# Reading a nanobody–esterase interface, one replacement at a time

The target is an esterase from Bacillota, and the binder is a nanobody.

Target sequence: MSEIIWNFYSYSLGRETTLRIYPPDSIEESTPLDCLNDYEIIIALHGLGGSSRQISSYTNIEYLASKFKCRVILPEANRSFFLNAKENFKDYIIDEIPKKLTTYFNIKNPDVKKWNIIGISMGGFGALNLANQSNIFSKSCGISSALDYDLLKNGTYEENFILEKEKYIEWPWDINNKPLNWKINKNVEFCLLCGNQDPFLKSNKEFLDVLKNSETNYKYFFEKGDHSWIYWNKAIIRAFKFIRELDIENINID

Starting nanobody sequence: QVQLVESGGGLVRTGGSLRLSCAASGSTDNISFMKWYRQAPGLQREWIATIYTSGSTKYASSVEGRFTGSRENEETVYLYLNNLEPEDTAVYYCEVALYYTPDDYWGQGTQVTVSS

Modelled complex:
Amino acid sequence: MSEIIWNFYSYSLGRETTLRIYPPDSIEESTPLDCLNDYEIIIALHGLGGSSRQISSYTNIEYLASKFKCRVILPEANRSFFLNAKENFKDYIIDEIPKKLTTYFNIKNPDVKKWNIIGISMGGFGALNLANQSNIFSKSCGISSALDYDLLKNGTYEENFILEKEKYIEWPWDINNKPLNWKINKNVEFCLLCGNQDPFLKSNKEFLDVLKNSETNYKYFFEKGDHSWIYWNKAIIRAFKFIRELDIENINID
Amino acid sequence: QVQLVESGGGLVRTGGSLRLSCAASGSTDNISFMKWYRQAPGLQREWIATIYTSGSTKYASSVEGRFTGSRENEETVYLYLNNLEPEDTAVYYCEVALYYTPDDYWGQGTQVTVSS
Repeated sequence: MSEIIWNFYSYSLGRETTLRIYPPDSIEESTPLDCLNDYEIIIALHGLGGSSRQISSYTNIEYLASKFKCRVILPEANRSFFLNAKENFKDYIIDEIPKKLTTYFNIKNPDVKKWNIIGISMGGFGALNLANQSNIFSKSCGISSALDYDLLKNGTYEENFILEKEKYIEWPWDINNKPLNWKINKNVEFCLLCGNQDPFLKSNKEFLDVLKNSETNYKYFFEKGDHSWIYWNKAIIRAFKFIRELDIENINID
Repeated sequence: QVQLVESGGGLVRTGGSLRLSCAASGSTDNISFMKWYRQAPGLQREWIATIYTSGSTKYASSVEGRFTGSRENEETVYLYLNNLEPEDTAVYYCEVALYYTPDDYWGQGTQVTVSS
């Protein structure tokens, strides 16, 4: 298993930033470098107050990249909700990162069918929104997605102390970009994962209804769990299974 | 802006073949994939094929084995309709998907009529 830490100047962000990358090293194959064009690509988005390191430290994502033959890309996005605002995080994720990966890793066939996006909490919103707003990704999976504008803006969903600190985040979310009002991109398959004890459960169920009334393919699995890394360790396995077109209810990796 | 023009439709007998073409013009640098749809009278529009920039294709089960999609270049795709049946009578539409917007761009359609 390998890890790449890539530091570079981002023209979309106008500053230096970091990508964490887990190549899909196989335990049964010794030469993955020239076969990387054949593997699935997953951009994995972190939550509010988090980082790429938090995902890699609290989940087995490096092992899952190898097991499911996926190249996993972990950008740093601060508290941006992956929007074009003070910094152009939407353009960074959907335009700059794919171009840099294609150029530097010699991805010869950047067909959208191999590009996927997943995310947790804030990153869940990002995964669903960025896939819906483009034709870069074929599959999008939101885990405990932060889809409730009022809950986030007012900082009241779970712990008042932490949420109060975050309520001063400038929120570029407008009425036309609210998940309940989205026109669903029929070219994307969506997956919703959320714990039944998660404060965002209600908004995720509402968004499921939006998907049900759309022309897109979708999957979902709501189960026992809260807004925590204990649940997210299980849910990330289901996300990888969704990307690989496997049964998302069966978390056995064997 | 992208404009699409379908052509190659017409009248053909059962068992016959046609080649449809779709040509994109305008701002074509950001094409992610192109799709074929059809709409028979009184029915909903039906997806037929997706043609990716690599030339890789995906087909609806209703036409797999009879229809073949191909890409001539970044702006032009074909749909080869073989072993046509009266049930294939429809207006055939082309759609283009651009990388950086979810907006749909459609052609005017071309009529295919299959006679007994």

Every structure here is modelled, and every stated effect on binding comes from a computed interface score, not from an experiment. Residues are numbered sequentially along each chain, not by an antibody scheme.

In the starting model, the nanobody uses all three of its loops. In CDR1, Ser32 hydrogen-bonds to the backbone of target Asn135, while Phe33 packs against target Val112, Asn135 and Asn187. In CDR2, Tyr52, Thr53, Ser54 and Ser56 gather around target Asp111 and Lys113. In CDR3, Glu95 and Asp104 both form salt bridges with target Lys186, Tyr99 pairs backbone to backbone with target Asn135, and Tyr100 reaches target Ile94, Asp95 and Ile136.

Each mutant below is built from the best design so far and compared with it. Try to answer each question before reading on.

## p.Ser32Leu/p.Tyr99Leu

Characterise the binding outcome of p.Ser32Leu/p.Tyr99Leu, which places leucine in both CDR1 and CDR3.

Prediction: Strongly impaired binding; the starting design stays the best so far. The binder shifts on the target, and neither leucine keeps a lasting contact. Ser32's hydrogen bond to target Asn135 goes, as do Tyr99's backbone pairing with Asn135 and its packing on Ile136. Phe33 and Tyr52 also lose contacts. One likely factor is that leucine lacks the aromatic ring Tyr99 offers, but the two replacements cannot be separated.

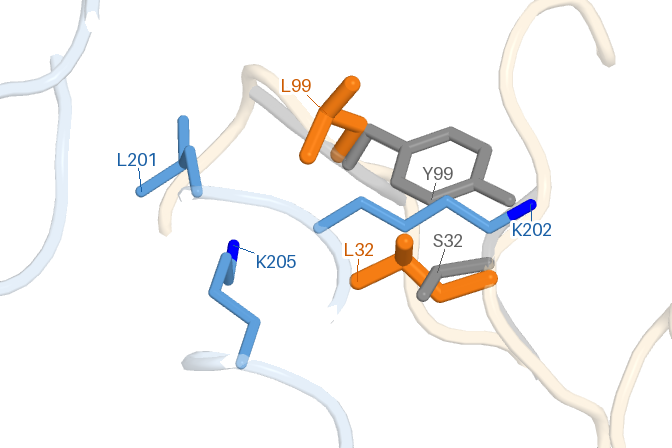
Close-up of p.Ser32Leu/p.Tyr99Leu with the old binder laid onto the new pose, old side chains gray, new ones orange, and target Leu201, Lys202 and Lys205 blue. These views use one predicted model apiece and draw its polar contacts as dashes; the discussion ignores those that don't recur across predictions.

## p.Ser54Asn/p.Ser56His

Would you expect p.Ser54Asn/p.Ser56His, two replacements in CDR2, to destabilise the binder–target complex?

Prediction: Yes, the complex is likely destabilised, and by a large margin; the best design so far is unchanged. Before the change, Ser54 hydrogen-bonds to target Asp111 through both backbone and side chain, and Ser56 hydrogen-bonds to target Lys113. The mutant's model is too uncertain to show what replaces these contacts, so the cause stays open.

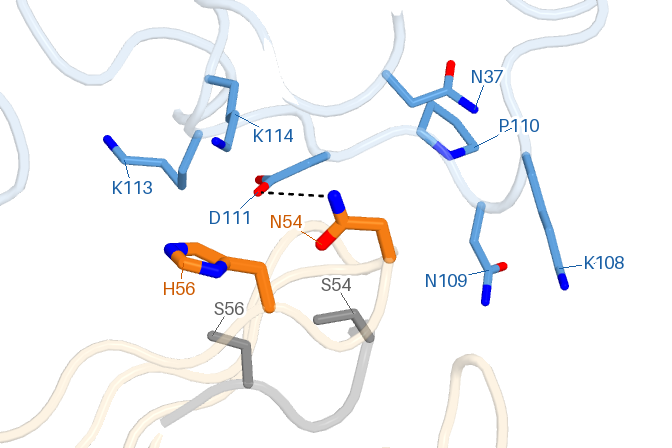
Close-up of p.Ser54Asn/p.Ser56His with target residues including Asn109, Pro110, Asp111 and Lys113.

## p.Leu98Gln/p.Asp104Gln

Does p.Leu98Gln/p.Asp104Gln, a pair in CDR3, make this nanobody a weaker binder of the target?

Prediction: Yes, much weaker, so neither glutamine is kept. Leu98 contacts target Asn135 through a backbone hydrogen bond, while Asp104 forms a salt bridge with target Lys186. The new arrangement cannot be read reliably. Glutamine is uncharged and cannot form that salt bridge, which may contribute, though the pair does not show which replacement matters more.

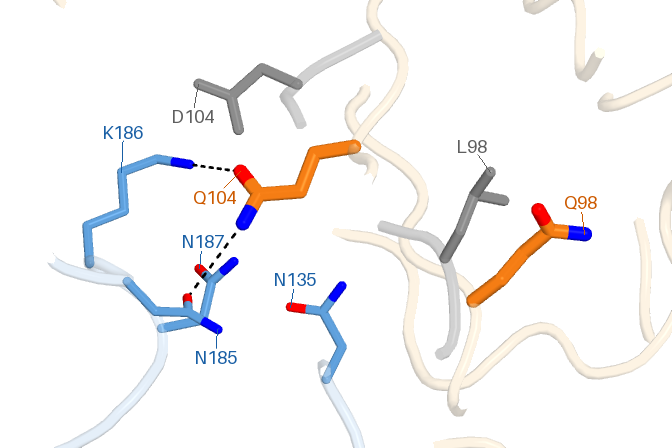
Close-up of p.Leu98Gln/p.Asp104Gln with target Asn135, Asn185, Lys186 and Asn187.

## p.Asp104Glu

Characterise the binding outcome of p.Asp104Glu, a single replacement in CDR3.

Prediction: Improved binding; Glu104 is carried forward in the best design so far. Aspartate and glutamate both form a salt bridge with target Lys186, so the listed contact is the same before and after. Glutamate keeps the negative charge on a longer side chain, which may suit this lysine better, but the contacts alone do not explain the gain.

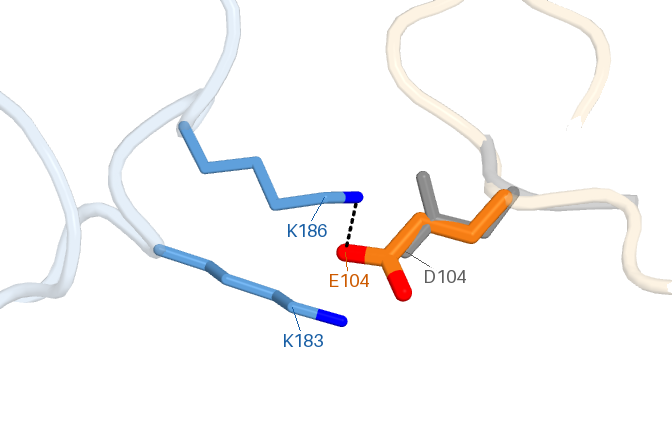
Close-up of p.Asp104Glu with target Lys183 and Lys186.

## p.Phe33Arg/p.Glu95Arg

Would you expect p.Phe33Arg/p.Glu95Arg, one arginine in CDR1 and one in CDR3, to destabilise the complex?

Prediction: Yes, the complex is likely destabilised, with a large loss; both replacements are dropped. Phe33 packs on target Val112, Asn135 and Asn187, and Glu95 forms a salt bridge with target Lys186. No dependable picture of the new contacts emerges. Arg95 would bring positive charge towards a positive lysine, a plausible part of the problem, but the share due to Arg33 is unknown.

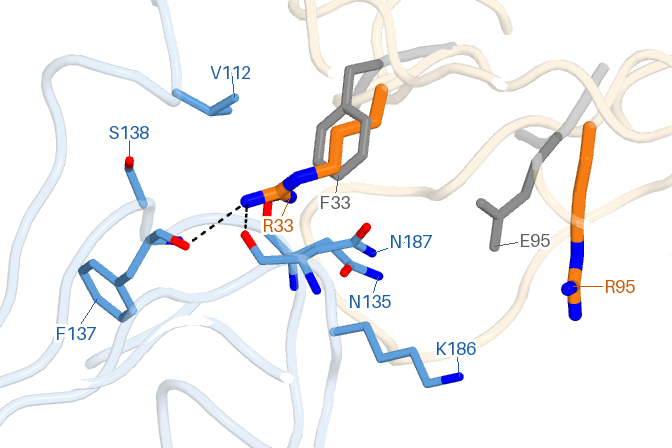
Close-up of p.Phe33Arg/p.Glu95Arg with target residues including Val112, Asn135, Lys186 and Asn187.

## p.Ser32Asn

Does p.Ser32Asn, in CDR1, make this nanobody a weaker binder of the target?

Prediction: Yes, weaker, and Ser32 stays in place. Asn32 keeps the hydrogen bond to the backbone of target Asn135, so the loss must come from elsewhere. Phe33 stops packing on target Asn135, Ser56 loses its hydrogen bond to target Lys113, and Tyr100 loses its own to target Asp95. New packing by Tyr100 on target Lys99 and by Pro102 on target Asn132 does not make up for this in the prediction. Asparagine's greater bulk may disturb the neighbouring contacts.

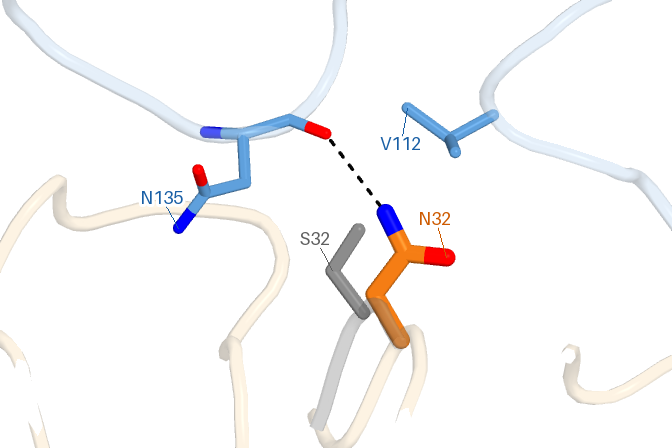
Close-up of p.Ser32Asn with target Val112 and Asn135.

## p.Ser32Ala/p.Lys58Glu

Characterise the binding outcome of p.Ser32Ala/p.Lys58Glu, which joins a CDR1 replacement to one in CDR2.

Prediction: Improved binding; Ala32 and Glu58 both join Glu104 in the best design so far. Ala32 gives up the hydrogen bond to target Asn135 and keeps only light contact with target Val112 and Asn135. At position 58, a slight contact between lysine and target Glu245 becomes one between glutamate and target Lys113. Ser56 also gains a hydrogen bond to target Asp111. Glu58's negative charge near a positive lysine may help, but the gain belongs to the pair.

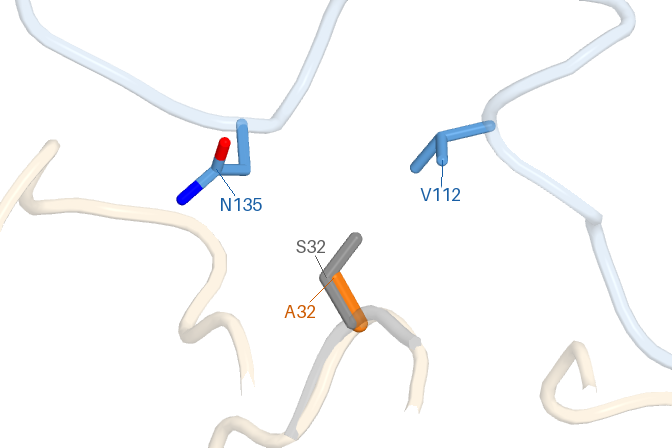
Close-up of p.Ser32Ala with target Val112 and Asn135.

## p.Glu95Asn/p.Glu104Asn

Would you expect p.Glu95Asn/p.Glu104Asn, both in CDR3, to destabilise the complex?

Prediction: Yes, the complex is likely destabilised, to a large degree, so both glutamates remain. Each one forms a salt bridge with target Lys186 beforehand, and neither asparagine holds a steady contact afterwards. Asparagine is polar but uncharged, so the likely reason is the loss of all negative charge facing this lysine. The mutant does not tell us whether losing one glutamate would be tolerated.

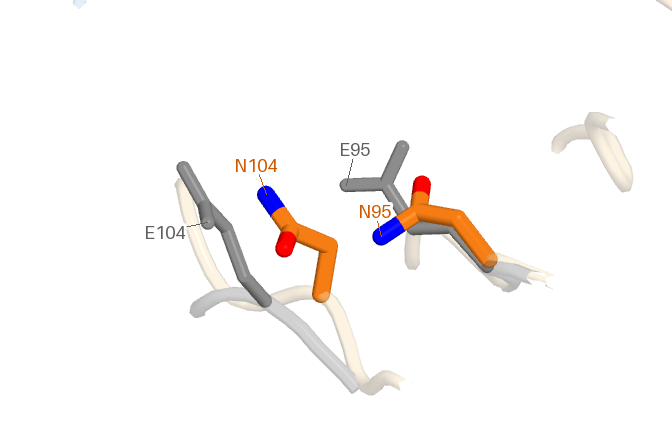
Close-up of p.Glu95Asn/p.Glu104Asn with the old binder laid onto the new pose and no target residue close enough to be drawn.

## p.Tyr100Glu/p.Glu104Tyr

Does p.Tyr100Glu/p.Glu104Tyr, again in CDR3, make this nanobody a weaker binder of the target?

Prediction: Yes, much weaker, and neither replacement is kept. Tyr100 packs on target Ile94, Asp95 and Ile136 and hydrogen-bonds to Asp95, while Glu104 pairs with target Lys186. The mutant's own contacts are too uncertain to describe. Glu100 would put a negative charge near negative Asp95, a likely handicap, although the loss of Glu104 may matter as well.

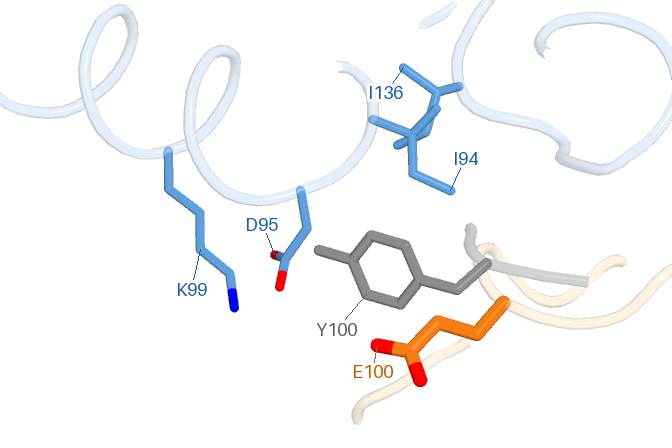
Close-up of p.Tyr100Glu laid onto the earlier design's pose, with target Ile94, Asp95, Lys99 and Ile136.

## p.Ser56Thr

Characterise the binding outcome of p.Ser56Thr, a small replacement in CDR2.

Prediction: Essentially unchanged binding; the best design so far keeps Ser56. Serine hydrogen-bonds to target Asp111 and Lys113, whereas Thr56 only lightly touches Asp111. On paper that looks like a loss, and the contacts do not explain why the predicted binding holds steady.

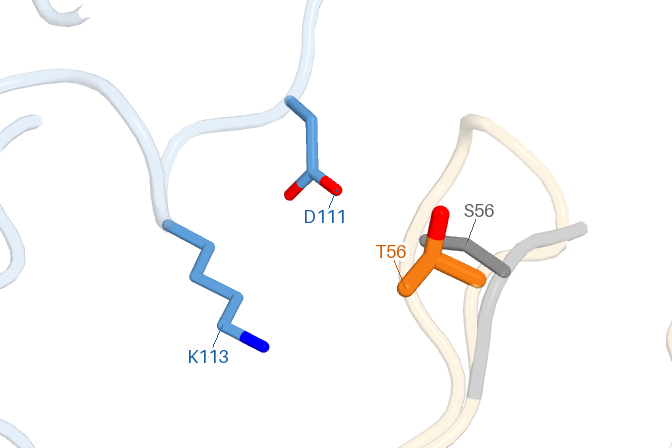
Close-up of p.Ser56Thr with target Asp111 and Lys113.

## p.Ala32Gly

Would you expect p.Ala32Gly, in CDR1, to destabilise the complex?

Prediction: Yes, the complex is likely destabilised, and strongly; Ala32 stays. Its light contact with target Val112 and Asn135 disappears. Further away, Ser56 loses its hydrogen bond to target Asp111, and Tyr99 stops packing on target Val112 and Ile136. Tyr99 gains hydrogen bonds with target Pro110 and Ile136, and Tyr100 packs on target Lys99, without rescuing the prediction. Glycine has no side chain to fill the space, which may unsettle the loops.

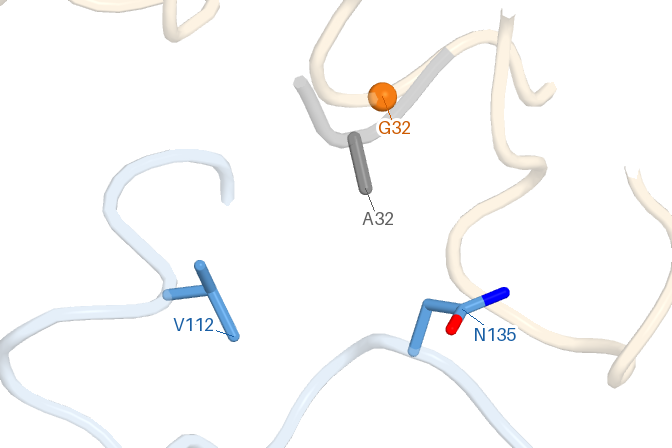
Close-up of p.Ala32Gly with target Val112 and Asn135.

## p.Ser56Arg/p.Tyr99Pro

Does p.Ser56Arg/p.Tyr99Pro, spanning CDR2 and CDR3, make this nanobody a weaker binder of the target?

Prediction: Yes, much weaker, so both replacements are set aside. Arg56 exchanges serine's hydrogen bonds to target Asp111 and Lys113 for a salt bridge with Asp111. Pro99 keeps backbone pairing with target Asn135 and adds backbone contacts with Ser134 and Ile136, but Tyr99's packing on target Val112 and Ile136 is gone. Losing that aromatic surface is a plausible cause, though Arg56 may share the blame.

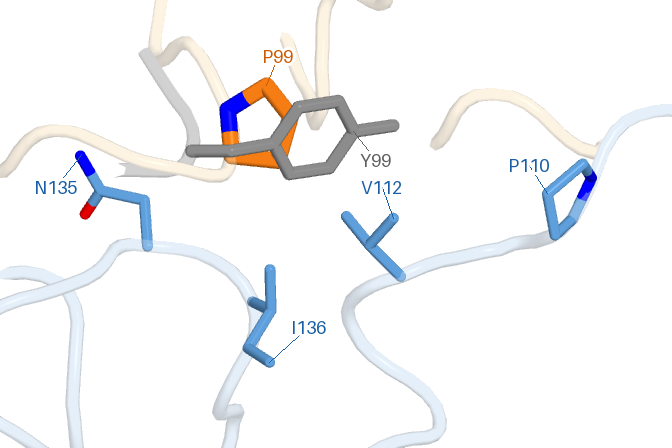
Close-up of p.Tyr99Pro with target Pro110, Val112, Asn135 and Ile136.

## p.Tyr99His/p.Pro102Leu

Characterise the binding outcome of p.Tyr99His/p.Pro102Leu, two replacements in CDR3.

Prediction: Impaired binding; Tyr99 and Pro102 are retained. His99 keeps the backbone pairing with target Asn135 and the packing on target Ile136, but loses target Val112. Leu102 trades target Gln133 for Asn132, Ser134 and Asn185, and nearby Ala97 stops packing on Asn135. Histidine's smaller, more polar ring may cover the nonpolar Val112 less well, but the effect is that of the pair.

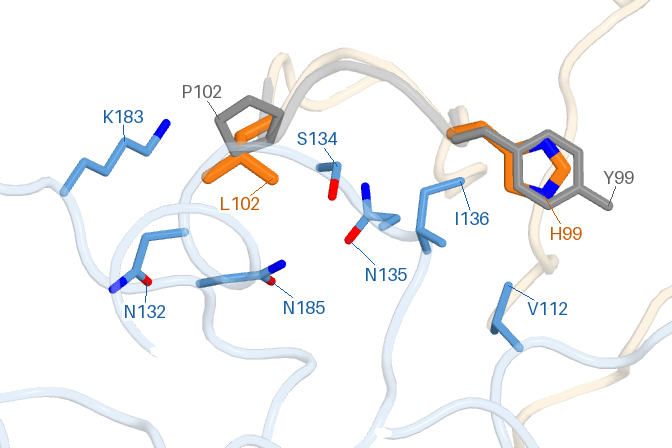
Close-up of p.Tyr99His/p.Pro102Leu with target residues including Val112, Asn132, Ser134, Ile136 and Asn185.

## p.Tyr52Trp/p.Ser54Tyr

Would you expect p.Tyr52Trp/p.Ser54Tyr, which enlarges two CDR2 side chains, to destabilise the complex?

Prediction: No, the complex is likely stabilised; Trp52 and Tyr54 are carried forward. Trp52 still packs on target Asp111 and Lys113 but leaves Val112. Tyr54 loses the side-chain hydrogen bond to target Asp111, keeps the backbone one, and now packs on target Asn109, Pro110 and Asp111. Gly55 and Ser56 add backbone hydrogen bonds to Asp111. The extra aromatic surface probably helps, with credit shared across the pair.

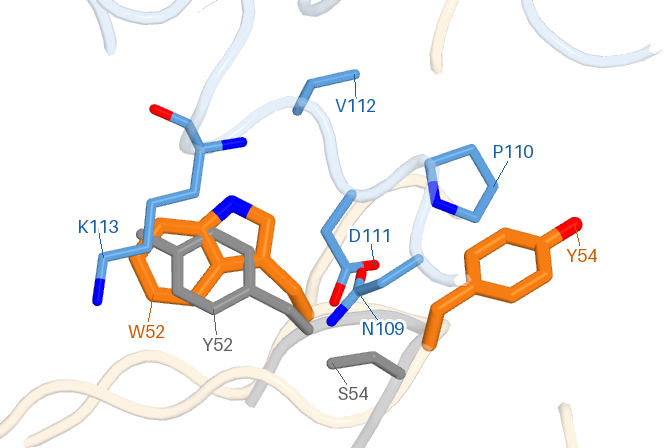
Close-up of p.Tyr52Trp/p.Ser54Tyr with target Asn109, Pro110, Asp111, Val112 and Lys113.

## The best design overall

The last mutant is the best design overall, and its predicted improvement over the start is large. It carries p.Ser32Ala/p.Tyr52Trp/p.Ser54Tyr/p.Lys58Glu/p.Asp104Glu. In its model, Glu95 keeps its salt bridge with target Lys186, while Glu104 no longer shows one.

Final nanobody sequence: QVQLVESGGGLVRTGGSLRLSCAASGSTDNIAFMKWYRQAPGLQREWIATIWTYGSTEYASSVEGRFTGSRENEETVYLYLNNLEPEDTAVYYCEVALYYTPDEYWGQGTQVTVSS

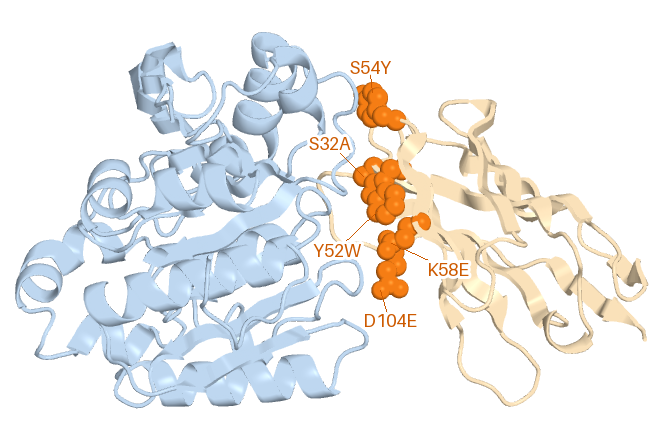
The whole final complex, with the target pale blue, the binder pale orange, and the side chains that differ from the start shown as orange spheres.

## What this target wants from a binder

Around target Lys186, the predictions favor negative charge at binder positions 95 and 104. Glutamate is the better choice over aspartate at 104; uncharged or positive replacements here appear only in losing pairs, so each position's own share is uncertain.

Around target Asp111, they favor broad aromatic side chains at 52 and 54, tested only together, with CDR2 backbone hydrogen bonds alongside. Position 56 accepts serine or threonine about equally; histidine and arginine there occur only in weaker pairs.

At position 32, a small side chain looks best. Alanine does well alongside Glu58, while asparagine and glycine each weaken predicted binding on their own. Keeping a hydrogen bond here is neither sufficient nor clearly necessary.

Against target Val112, Asn135 and Ile136, the predictions favor keeping Phe33, Tyr99 and Tyr100. Every replacement tried at these positions loses, though always in company. Above all, avoid placing negative charge near target Asp95 or positive charge near target Lys186, and do not judge a mutant by one new contact: Arg56 gains a salt bridge in a mutant that is still predicted to bind far less well.